# Side-chain swaps in an antibody Fv against Cmr5

The target was the CRISPR type III-B/RAMP module-associated protein Cmr5 from Pseudomonadota, or possibly one domain of it.

Target sequence: MRTMDQQRAEYAWEHVRGRCAKDYANLAKSMPAMVMTNGLMPTLAFLEGKGDAHHRRLLSDVLGWLIQRQILESEPDFRDAMEQLRKMSAREYQRATEETLAILKWIRHFADAVKE

Starting Fv, with the heavy chain (HC) and light chain (LC) each numbered sequentially: VH: EVQLVQSGAEVKKPGASVKVSCKASGYIFTGYFIHWVRQAPGQGLEWIGGIGPGRGKTIYRRKFQGRVTMTADTSTSTVYMELSSLRSEDTAVYYCARLPWGGFGYWGQGTLVTVSS VL: DVQVTQSPSSLSASVGDRVTITCRSSQSDKERKRAIMISWYLHKPGKAPQLLIYENEFLYSGVPDRFSGSGSGTDFTLTISSLQPEDFATYYCMQDDDRRYTFGQGTKVEIK

Backbone model:
């Protein structure tokens, strides 16, 4: 049996290794601060609004983790993801934010380690 | 490990309906859409639609709108695709698949549906 | 609806040849909000399709590195650097358009 943090590390590694360009790594470095400053939903909206490949990839990686944690249901498109988050209780929204920060920590570390 | 196991081959007459099942295991069933793709003899792959089992959201290719219904049973982790008003050109191998979330392709073994008089 | 066109429809090649297959989306740059995402599949009769490349360029786990994907905008390419006997199959690209999927018509790679 693996700890939750070991599962986060495995997920982050699988989504970063062999898939990490410099622009994805640079974006990942800035994302924890953006979540802390602006909140979860505005940060996801920022990623969707940019729309290019590395923003799309990072958005997908974050949403995929929240689905694996059963915080979000189904593979949502952006609109469905926002609807689920908006309807959450305050406790569940806080958990979604905490899990996002936790997975971004691993994504950032692995992206920094394998960039180039 | 992720597995998608489909129901067996079907033979149907024109005008009938067919319902193909896809039982999922090895992952959180409600977390991922299951999609259906078919290949008619001598033809390419064709996406039919998908269903998100957690909320029951369906997305159908326009071509199949009105003829296809997808449902999910979370108690058995099974998705169903029902295609109505069958024609001979609906003869195909039908696959369920968990497509590109995280970029990993998982496919059922395929179900041959034959529509003949 | 998005249309996806592959080229060529078929080709003949020998073991060891470099093979290139292209895939073009009908989606115009000025109308799209998001980058186009293409995946590539290998399909042999009687078997389920096999994912080779996802998100335009990334090699799926267990797929040999002779396969590579490239492209941006609306034009994408699958390359097989040195064709092997097991690579004779039909290849499909597929566009993921916000959970709606469109396959190209396929490219049959045959032994010369």
């Amino acid at each position: 049996m693996r700890t939750m943090d070991q599962q986060r590390a495995e997920y982050a590694w699988e989504h970063v290794r062999g898939r990490c360009a410099k622009d994805y790594a640079n974006l990942a470095k800035s994302m924890p601060a953006m979540v802390m400053t602006n909140g979860l939903m505005p940060t996801l909206a920022f990623l969707e609004g940019k729309g290019d490949a590395h923003h799309r990839r990072l958005l997908s990686d974050v949403l995929g983790w929240l689905i694996q944690r059963q915080i979000l249901e189904s593979e949502p498109d952006f609109r469905d993801a926002m609807e689920q988050l908006r309807k959450m209780s305050a406790r569940e929204y806080q958990r979604a934010t905490e899990e996002t920060l936790a997975i971004l920590k691993w994504i950032r570390h692995f992206a920094d380690a394998v960039k180039e | 490990e992720v597995q998608l196991v489909q129901s067996g081959a079907e033979v149907k007459k024109p005008g009938a309906s067919v319902k193909v099942s896809c039982k999922a295991s090895g992952y959180i069933f409600t977390g991922y859409f299951i999609h259906w793709v078919r290949q008619a003899p001598g033809q390419g792959l064709e996406w039919i639609g998908g269903i998100g089992p957690g909320r029951g959201k369906t997305i159908y290719r326009r071509k199949f709108q009105g003829r296809v219904t997808m449902t999910a049973d979370t108690s058995t982790s099974t998705v169903y695709m029902e295609l109505s008003s069958l024609r001979s050109e609906d003869t195909a191998v039908y696959y369920c698949a968990r497509l590109p979330w995280g970029g990993f392709g998982y496919w059922g073994q395929g179900t041959l549906v034959t529509v003949s008089s | 609806d998005v249309q996806v066109t592959q080229s060529p429809s078929s080709l003949s090649a020998s073991v060891g040849d470099r093979v290139t297959i292209t895939c073009r989306s009908s989606q115009s740059d000025k109308e799209r909000k998001r980058a186009i995402m293409i995946s590539w599949y290998l399909h042999k009769p009687g078997k389920a399709p096999q994912l080779l490349i996802y998100e335009n360029e990334f090699l799926y786990s267990g797929v040999p590195d002779r396969f590579s994907g490239s492209g941006s905008g609306t034009d994408f390419t699958l390359t097989i650097s040195s064709l092997q006997p097991e690579d004779f199959a039909t290849y499909y690209c597929m566009q993921d358009d916000d959970r709606r999927y469109t396959f190209g018509q396929g490219t049959k790679v045959e032994i010369k």

All structures and binding changes described here were predicted by computation, and none was confirmed by measurement.

## Step 1: LC E55D

On a quick pass, LC E55D seemed to hurt predicted binding. In CDR-L2, Glu55 had formed salt bridges with target Arg19 and Arg57, plus a backbone hydrogen bond to Arg57. Aspartate kept only the Arg57 bridge, and nearby LC Glu57 lost its own bridge to that arginine. With the same charge but one methylene fewer, aspartate probably could not reach both partners. The starting design remained the incumbent, the best design so far.

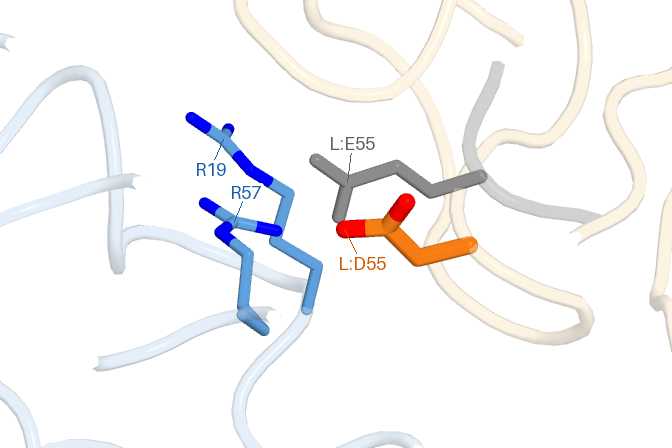
LC E55D, with the old side chain in gray, the new one in orange, and target Arg19 and Arg57 in blue. Here and below, any dashes link polar atoms that lie close in one sampled model; a bond that most other predictions lack is treated as absent in the text.

## Step 2: LC Y60H

No appreciable effect on affinity was expected from LC Y60H. Neither tyrosine nor histidine made a lasting target contact from this CDR-L2 position, which likely explained why the choice of ring mattered so little. The swap was not kept.

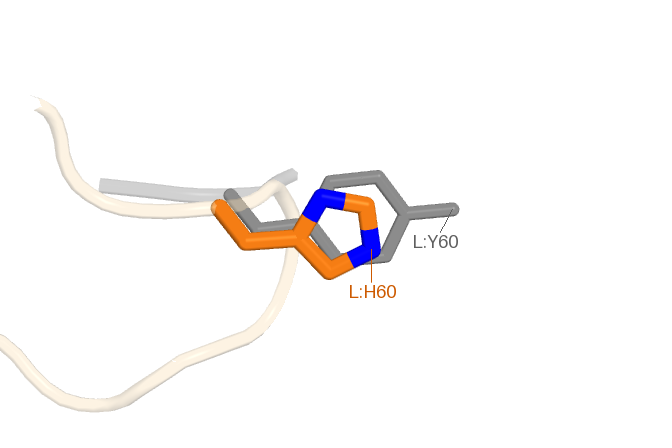
LC Y60H, with no target residue near enough to be drawn.

## Step 3: LC K33R

LC K33R was expected to leave the strength of the complex about unchanged. Lys33 in CDR-L1 only grazed target Lys50 and Gly51, and arginine did the same, preserving the charge without finding a partner. Elsewhere, HC Tyr32 lost its packing against target Glu75 at no evident cost. The incumbent stayed.

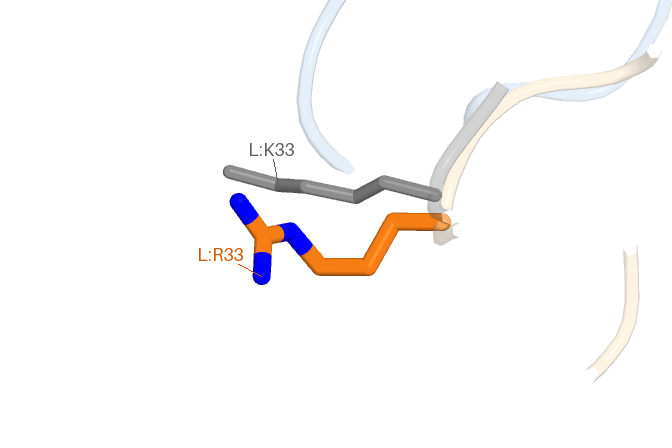
LC K33R, shown without target residues because none lay close enough.

## Step 4: LC F58N

For the LC F58N variant, predicted affinity declined. Phe58 in CDR-L2 had rested against target Arg19 and Arg57, whereas asparagine offered a hydrogen bond to Arg57 alone. LC Tyr54 also came away from target Arg19, and HC Gly31 and Tyr32 lost contacts with target Glu75.

An aromatic face suits arginine's flat, charged head and aliphatic stem, and a small amide apparently could not replace that surface. Phe58 was retained.

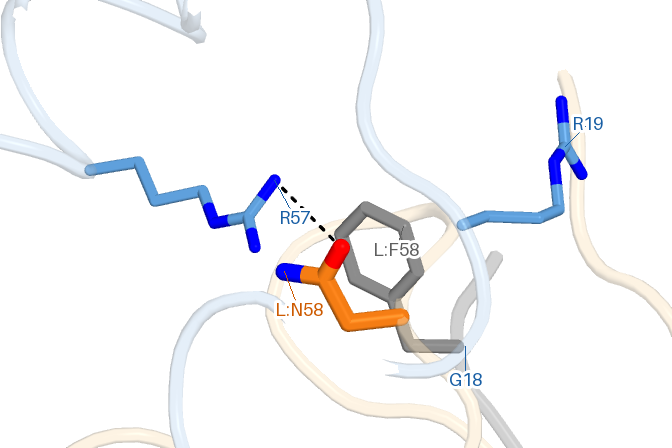
LC F58N beside target Gly18, Arg19 and Arg57.

## Step 5: HC G52L

Placed in the incumbent, HC G52L seemed highly unfavorable to modelled binding. Gly52 in CDR-H2 had only brushed target Ser74. With leucine there, the complex could not be modelled reliably, so no new contacts could be assigned. A branched side chain may have crowded the site or disturbed a backbone shape that depended on glycine. The swap was discarded.

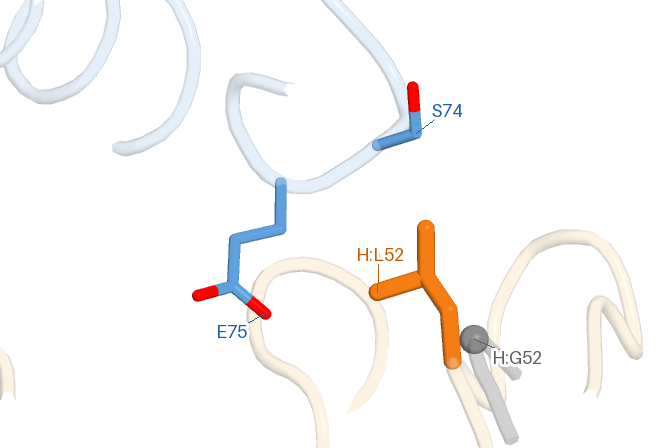
HC G52L with target Ser74 and Glu75.

## Step 6: HC G52Y

HC G52Y seemed to diminish predicted affinity sharply. Tyrosine put a large ring where glycine had lain lightly against target Ser74, and again no trustworthy binding geometry emerged. Similar results for an aliphatic and an aromatic residue suggested a problem of space or loop shape. The incumbent kept Gly52.

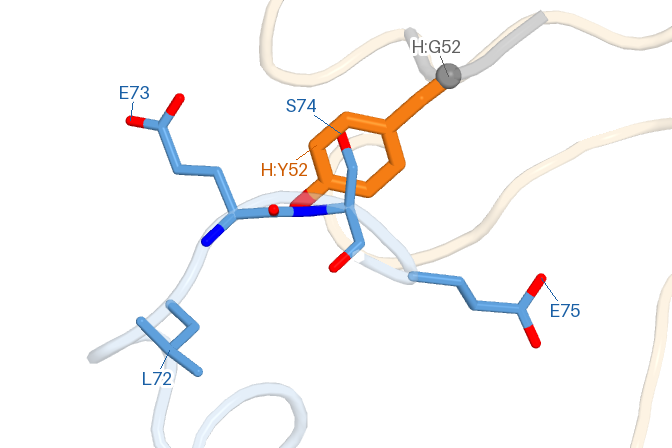
HC G52Y laid onto the incumbent's pose, with target Leu72, Glu73, Ser74 and Glu75.

## Step 7: LC D96S

At a glance, LC D96S seemed binding-neutral in the prediction. Asp96 in CDR-L3 had made marginal contact with target Arg56, and serine had no steady partner. In the same loop, LC Asp98 gained packing and LC Arg99 a salt bridge, both with target Asp77, while HC Tyr32 lost its packing on target Glu75. These shifts brought no net advantage, and the swap was not adopted.

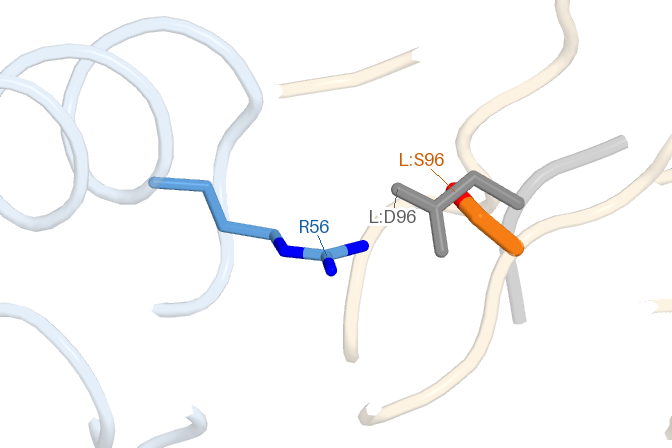
LC D96S near target Arg56.

## Step 8: LC K33S

The expected effect of LC K33S on affinity was negligible. Like lysine, serine skimmed target Lys50 and Gly51, and it added a faint contact with Asp52. HC Tyr32 again slipped from target Glu75. Together with the arginine variant, this suggested that neither length nor positive charge mattered much at this CDR-L1 position. The incumbent was unchanged.

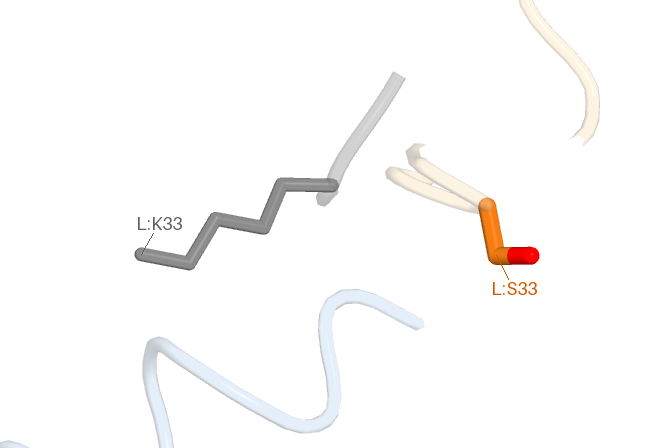
LC K33S, with the old binder laid onto the new pose and no target residue close enough to draw.

## Step 9: HC Y32N

HC Y32N was expected to leave the complex about as stable as before. Tyr32 in CDR-H1 had packed against target Glu75, which asparagine scarcely reached. HC Ile28 lost its contact with target Gln70, while HC Lys57 gained a salt bridge to target Asp80. Either these changes offset each other or the ring had contributed little. The swap was set aside.

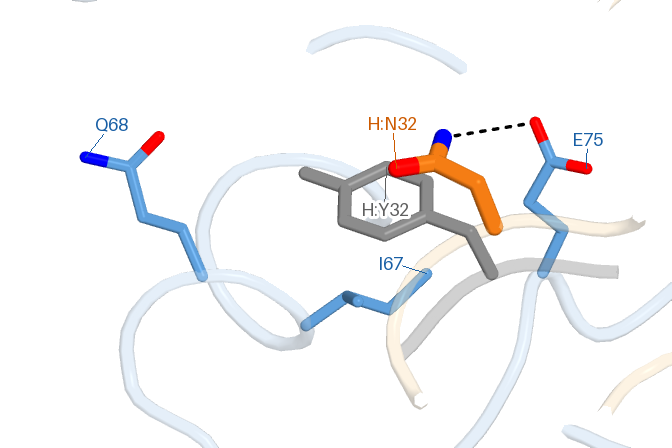
HC Y32N with target Ile67, Gln68 and Glu75.

## Step 10: LC M37F

For the LC M37F variant, computed affinity improved. Met37 in CDR-L1 had packed against target Ala53 and Arg56. Phenylalanine kept both contacts and added Arg57, although HC Tyr32 lost its packing on target Glu75.

These three partners of Phe37 lay on a helix, where a broad, rigid ring plausibly covered the alanine methyl and the arginine side chains better than flexible methionine had. This variant became the incumbent.

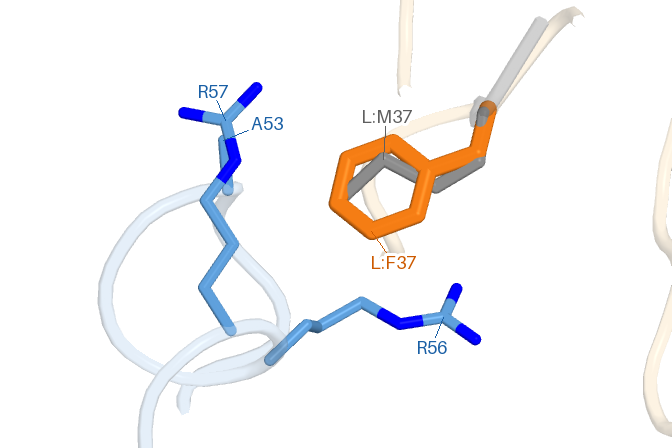
LC M37F against target Ala53, Arg56 and Arg57.

## Step 11: LC I36Y

Added to the new incumbent, LC I36Y seemed unfavorable to predicted binding. Ile36, next to Phe37 in CDR-L1, had no persistent target contact, and tyrosine only just reached target Arg56. The contacts did not explain the decline, but the benefit of a ring evidently did not extend to the neighboring position. Ile36 stayed.

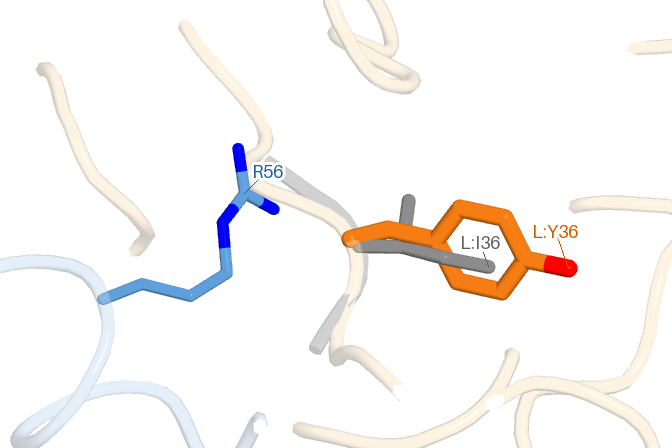
LC I36Y near target Arg56.

## Step 12: HC Y32G

HC Y32G seemed to leave modelled affinity intact. In this incumbent, Tyr32 made only glancing contact with target Ile67 and Glu75, and glycine still brushed Glu75. Removing the whole side chain at no clear cost supported the idea that this CDR-H1 ring was dispensable. The swap was not carried forward.

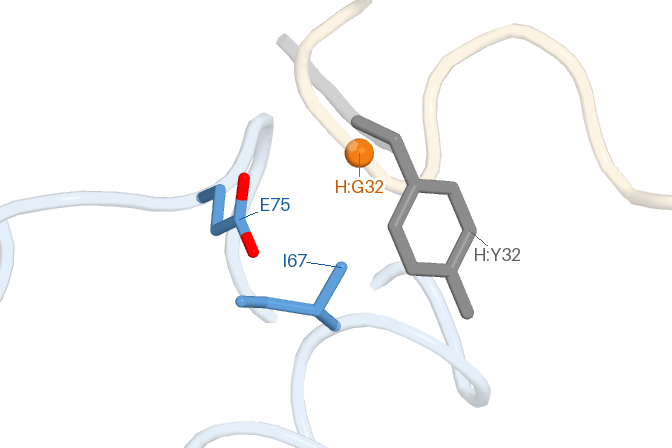
HC Y32G with target Ile67 and Glu75.

## Step 13: HC G31M

On a quick pass, HC G31M seemed neutral for predicted binding. Methionine preserved the hydrogen bond between the CDR-H1 backbone and that of target Glu75, and added packing against target Ile67 and Gln68. HC Thr30 gained a further hydrogen bond to target Ser74, and HC Tyr32 and Leu99 settled against target Glu75.

The cost of ordering a flexible side chain may have canceled the value of these extra contacts. The incumbent held.

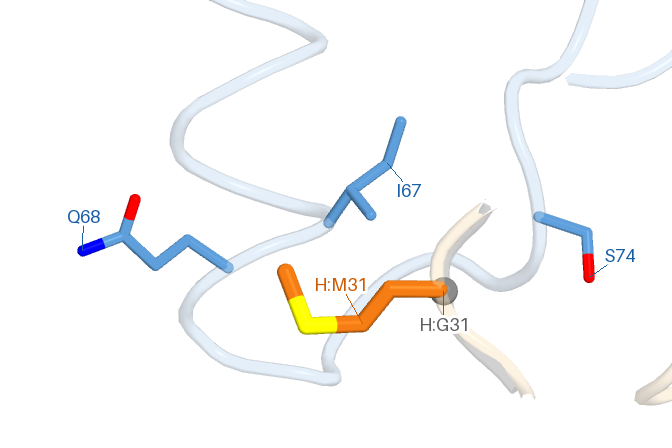
HC G31M with target Ile67, Gln68 and Ser74.

## Step 14: LC Y54E

The predicted effect of LC Y54E on affinity was detrimental. Tyr54, a framework residue bordering CDR-L2, had leaned on target Arg19. Glutamate, despite its complementary charge, formed no stable target contact, and a new salt bridge from HC Lys57 to target Asp80 did not compensate. As with LC Phe58, losing a ring against arginine was the likely cost. Tyr54 was kept.

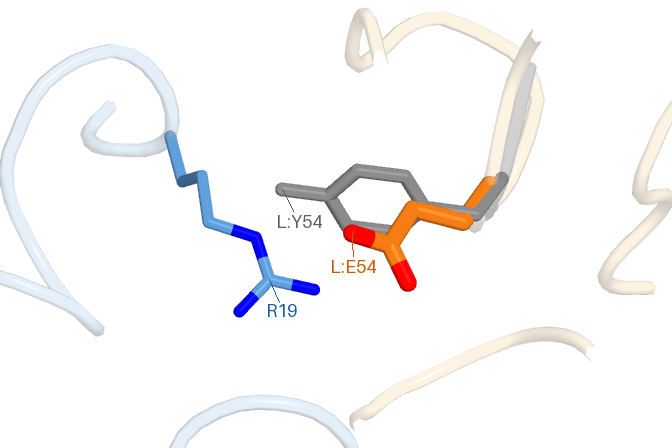
LC Y54E beside target Arg19.

## Step 15: HC G52W

HC G52W was expected to weaken the complex greatly. Tryptophan packed against target Glu73 and Ser74, where glycine had hardly touched Ser74. However, the backbone hydrogen bond from HC Phe33 to target Glu75 disappeared, as did the HC Arg55 bridge to target Asp80 and the packing of LC Arg99 on target Asp77.

As with leucine and tyrosine, bulk at this CDR-H2 position probably disturbed the wider fit. The swap was rejected.

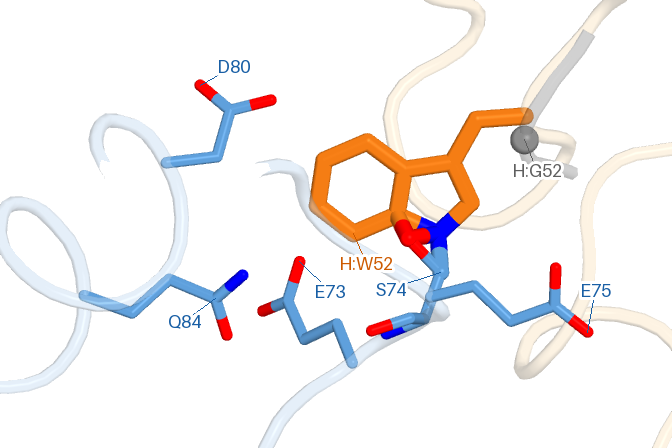
HC G52W among target Glu73, Ser74, Glu75, Asp80 and Gln84.

## Step 16: HC F33V

HC F33V seemed to enhance predicted affinity. Phe33 in CDR-H1 had packed on target Ser74 and made a backbone hydrogen bond to Glu75. Valine gave up that bond but lay against Ser74, Glu75 and Pro76.

Nearby, HC Thr30 gained packing on target Glu73. HC Arg55 exchanged its packing on Glu73 and bridge to Asp80 for a bridge to target Glu75 and a hydrogen bond to the Asp80 backbone. LC Arg99 lost a hydrogen bond to the target Glu75 backbone. The compact valine may have let the target loop settle more snugly against the HC. The swap was kept.

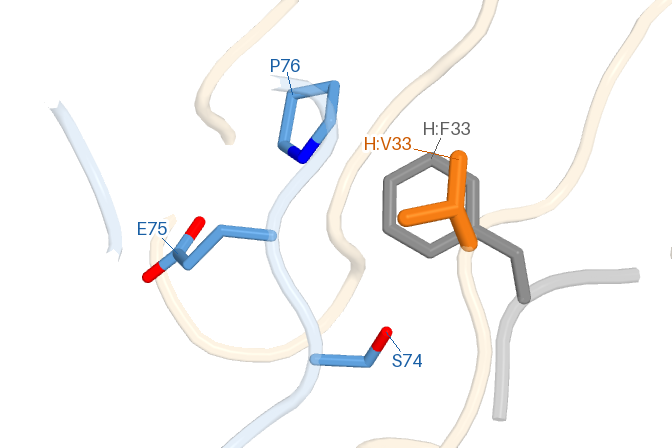
HC F33V against target Ser74, Glu75 and Pro76.

## The design with LC M37F + HC F33V

The best design overall carried LC M37F + HC F33V. It was predicted to bind far better than the starting Fv, and its interface was modelled with confidence.

Final sequences: VH: EVQLVQSGAEVKKPGASVKVSCKASGYIFTGYVIHWVRQAPGQGLEWIGGIGPGRGKTIYRRKFQGRVTMTADTSTSTVYMELSSLRSEDTAVYYCARLPWGGFGYWGQGTLVTVSS VL: DVQVTQSPSSLSASVGDRVTITCRSSQSDKERKRAIFISWYLHKPGKAPQLLIYENEFLYSGVPDRFSGSGSGTDFTLTISSLQPEDFATYYCMQDDDRRYTFGQGTKVEIK

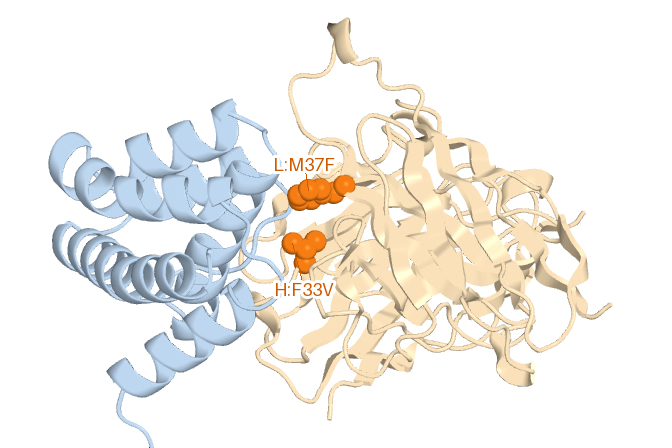
The whole final complex, with the target in pale blue, the binder in pale orange, and the side chains from LC M37F + HC F33V as orange spheres.

## What Cmr5 wanted from a binder

Around target Arg19, Arg56 and Arg57, the predictions favored aromatic faces together with acids long enough to reach. LC Phe37 and Phe58 supplied the rings, and LC Glu55 bridged Arg19 and Arg57. In the final model, LC Ala35 also bonded to the target Gly51 backbone, and LC Arg34 and Arg99 paired with target Glu48, though these three positions were never varied. LC Asp96 bridged target Arg56, but had been replaceable when that contact was marginal.

Along the target loop from Glu73 to Pro76, the predictions favored compact residues: valine at HC 33 and glycine at HC 52. Around them, HC Thr30 bonded to the target Ser74 backbone, HC Ile28 and Ile59 packed on target Gln70 and Pro76 respectively, and HC Arg55 and Lys57 brought positive charge to the patch containing target Glu75 and Glu83. These supporting roles were inferred from contacts alone.

The predictions argued most strongly against bulk at HC 52. They also disfavored shortening LC Glu55, replacing the rings at LC 54 and 58 with the smaller polar residues tried, and putting tyrosine at LC 36. The swaps tried at LC 33 and 60 and at HC 31 and 32 made little difference, even when they added contacts.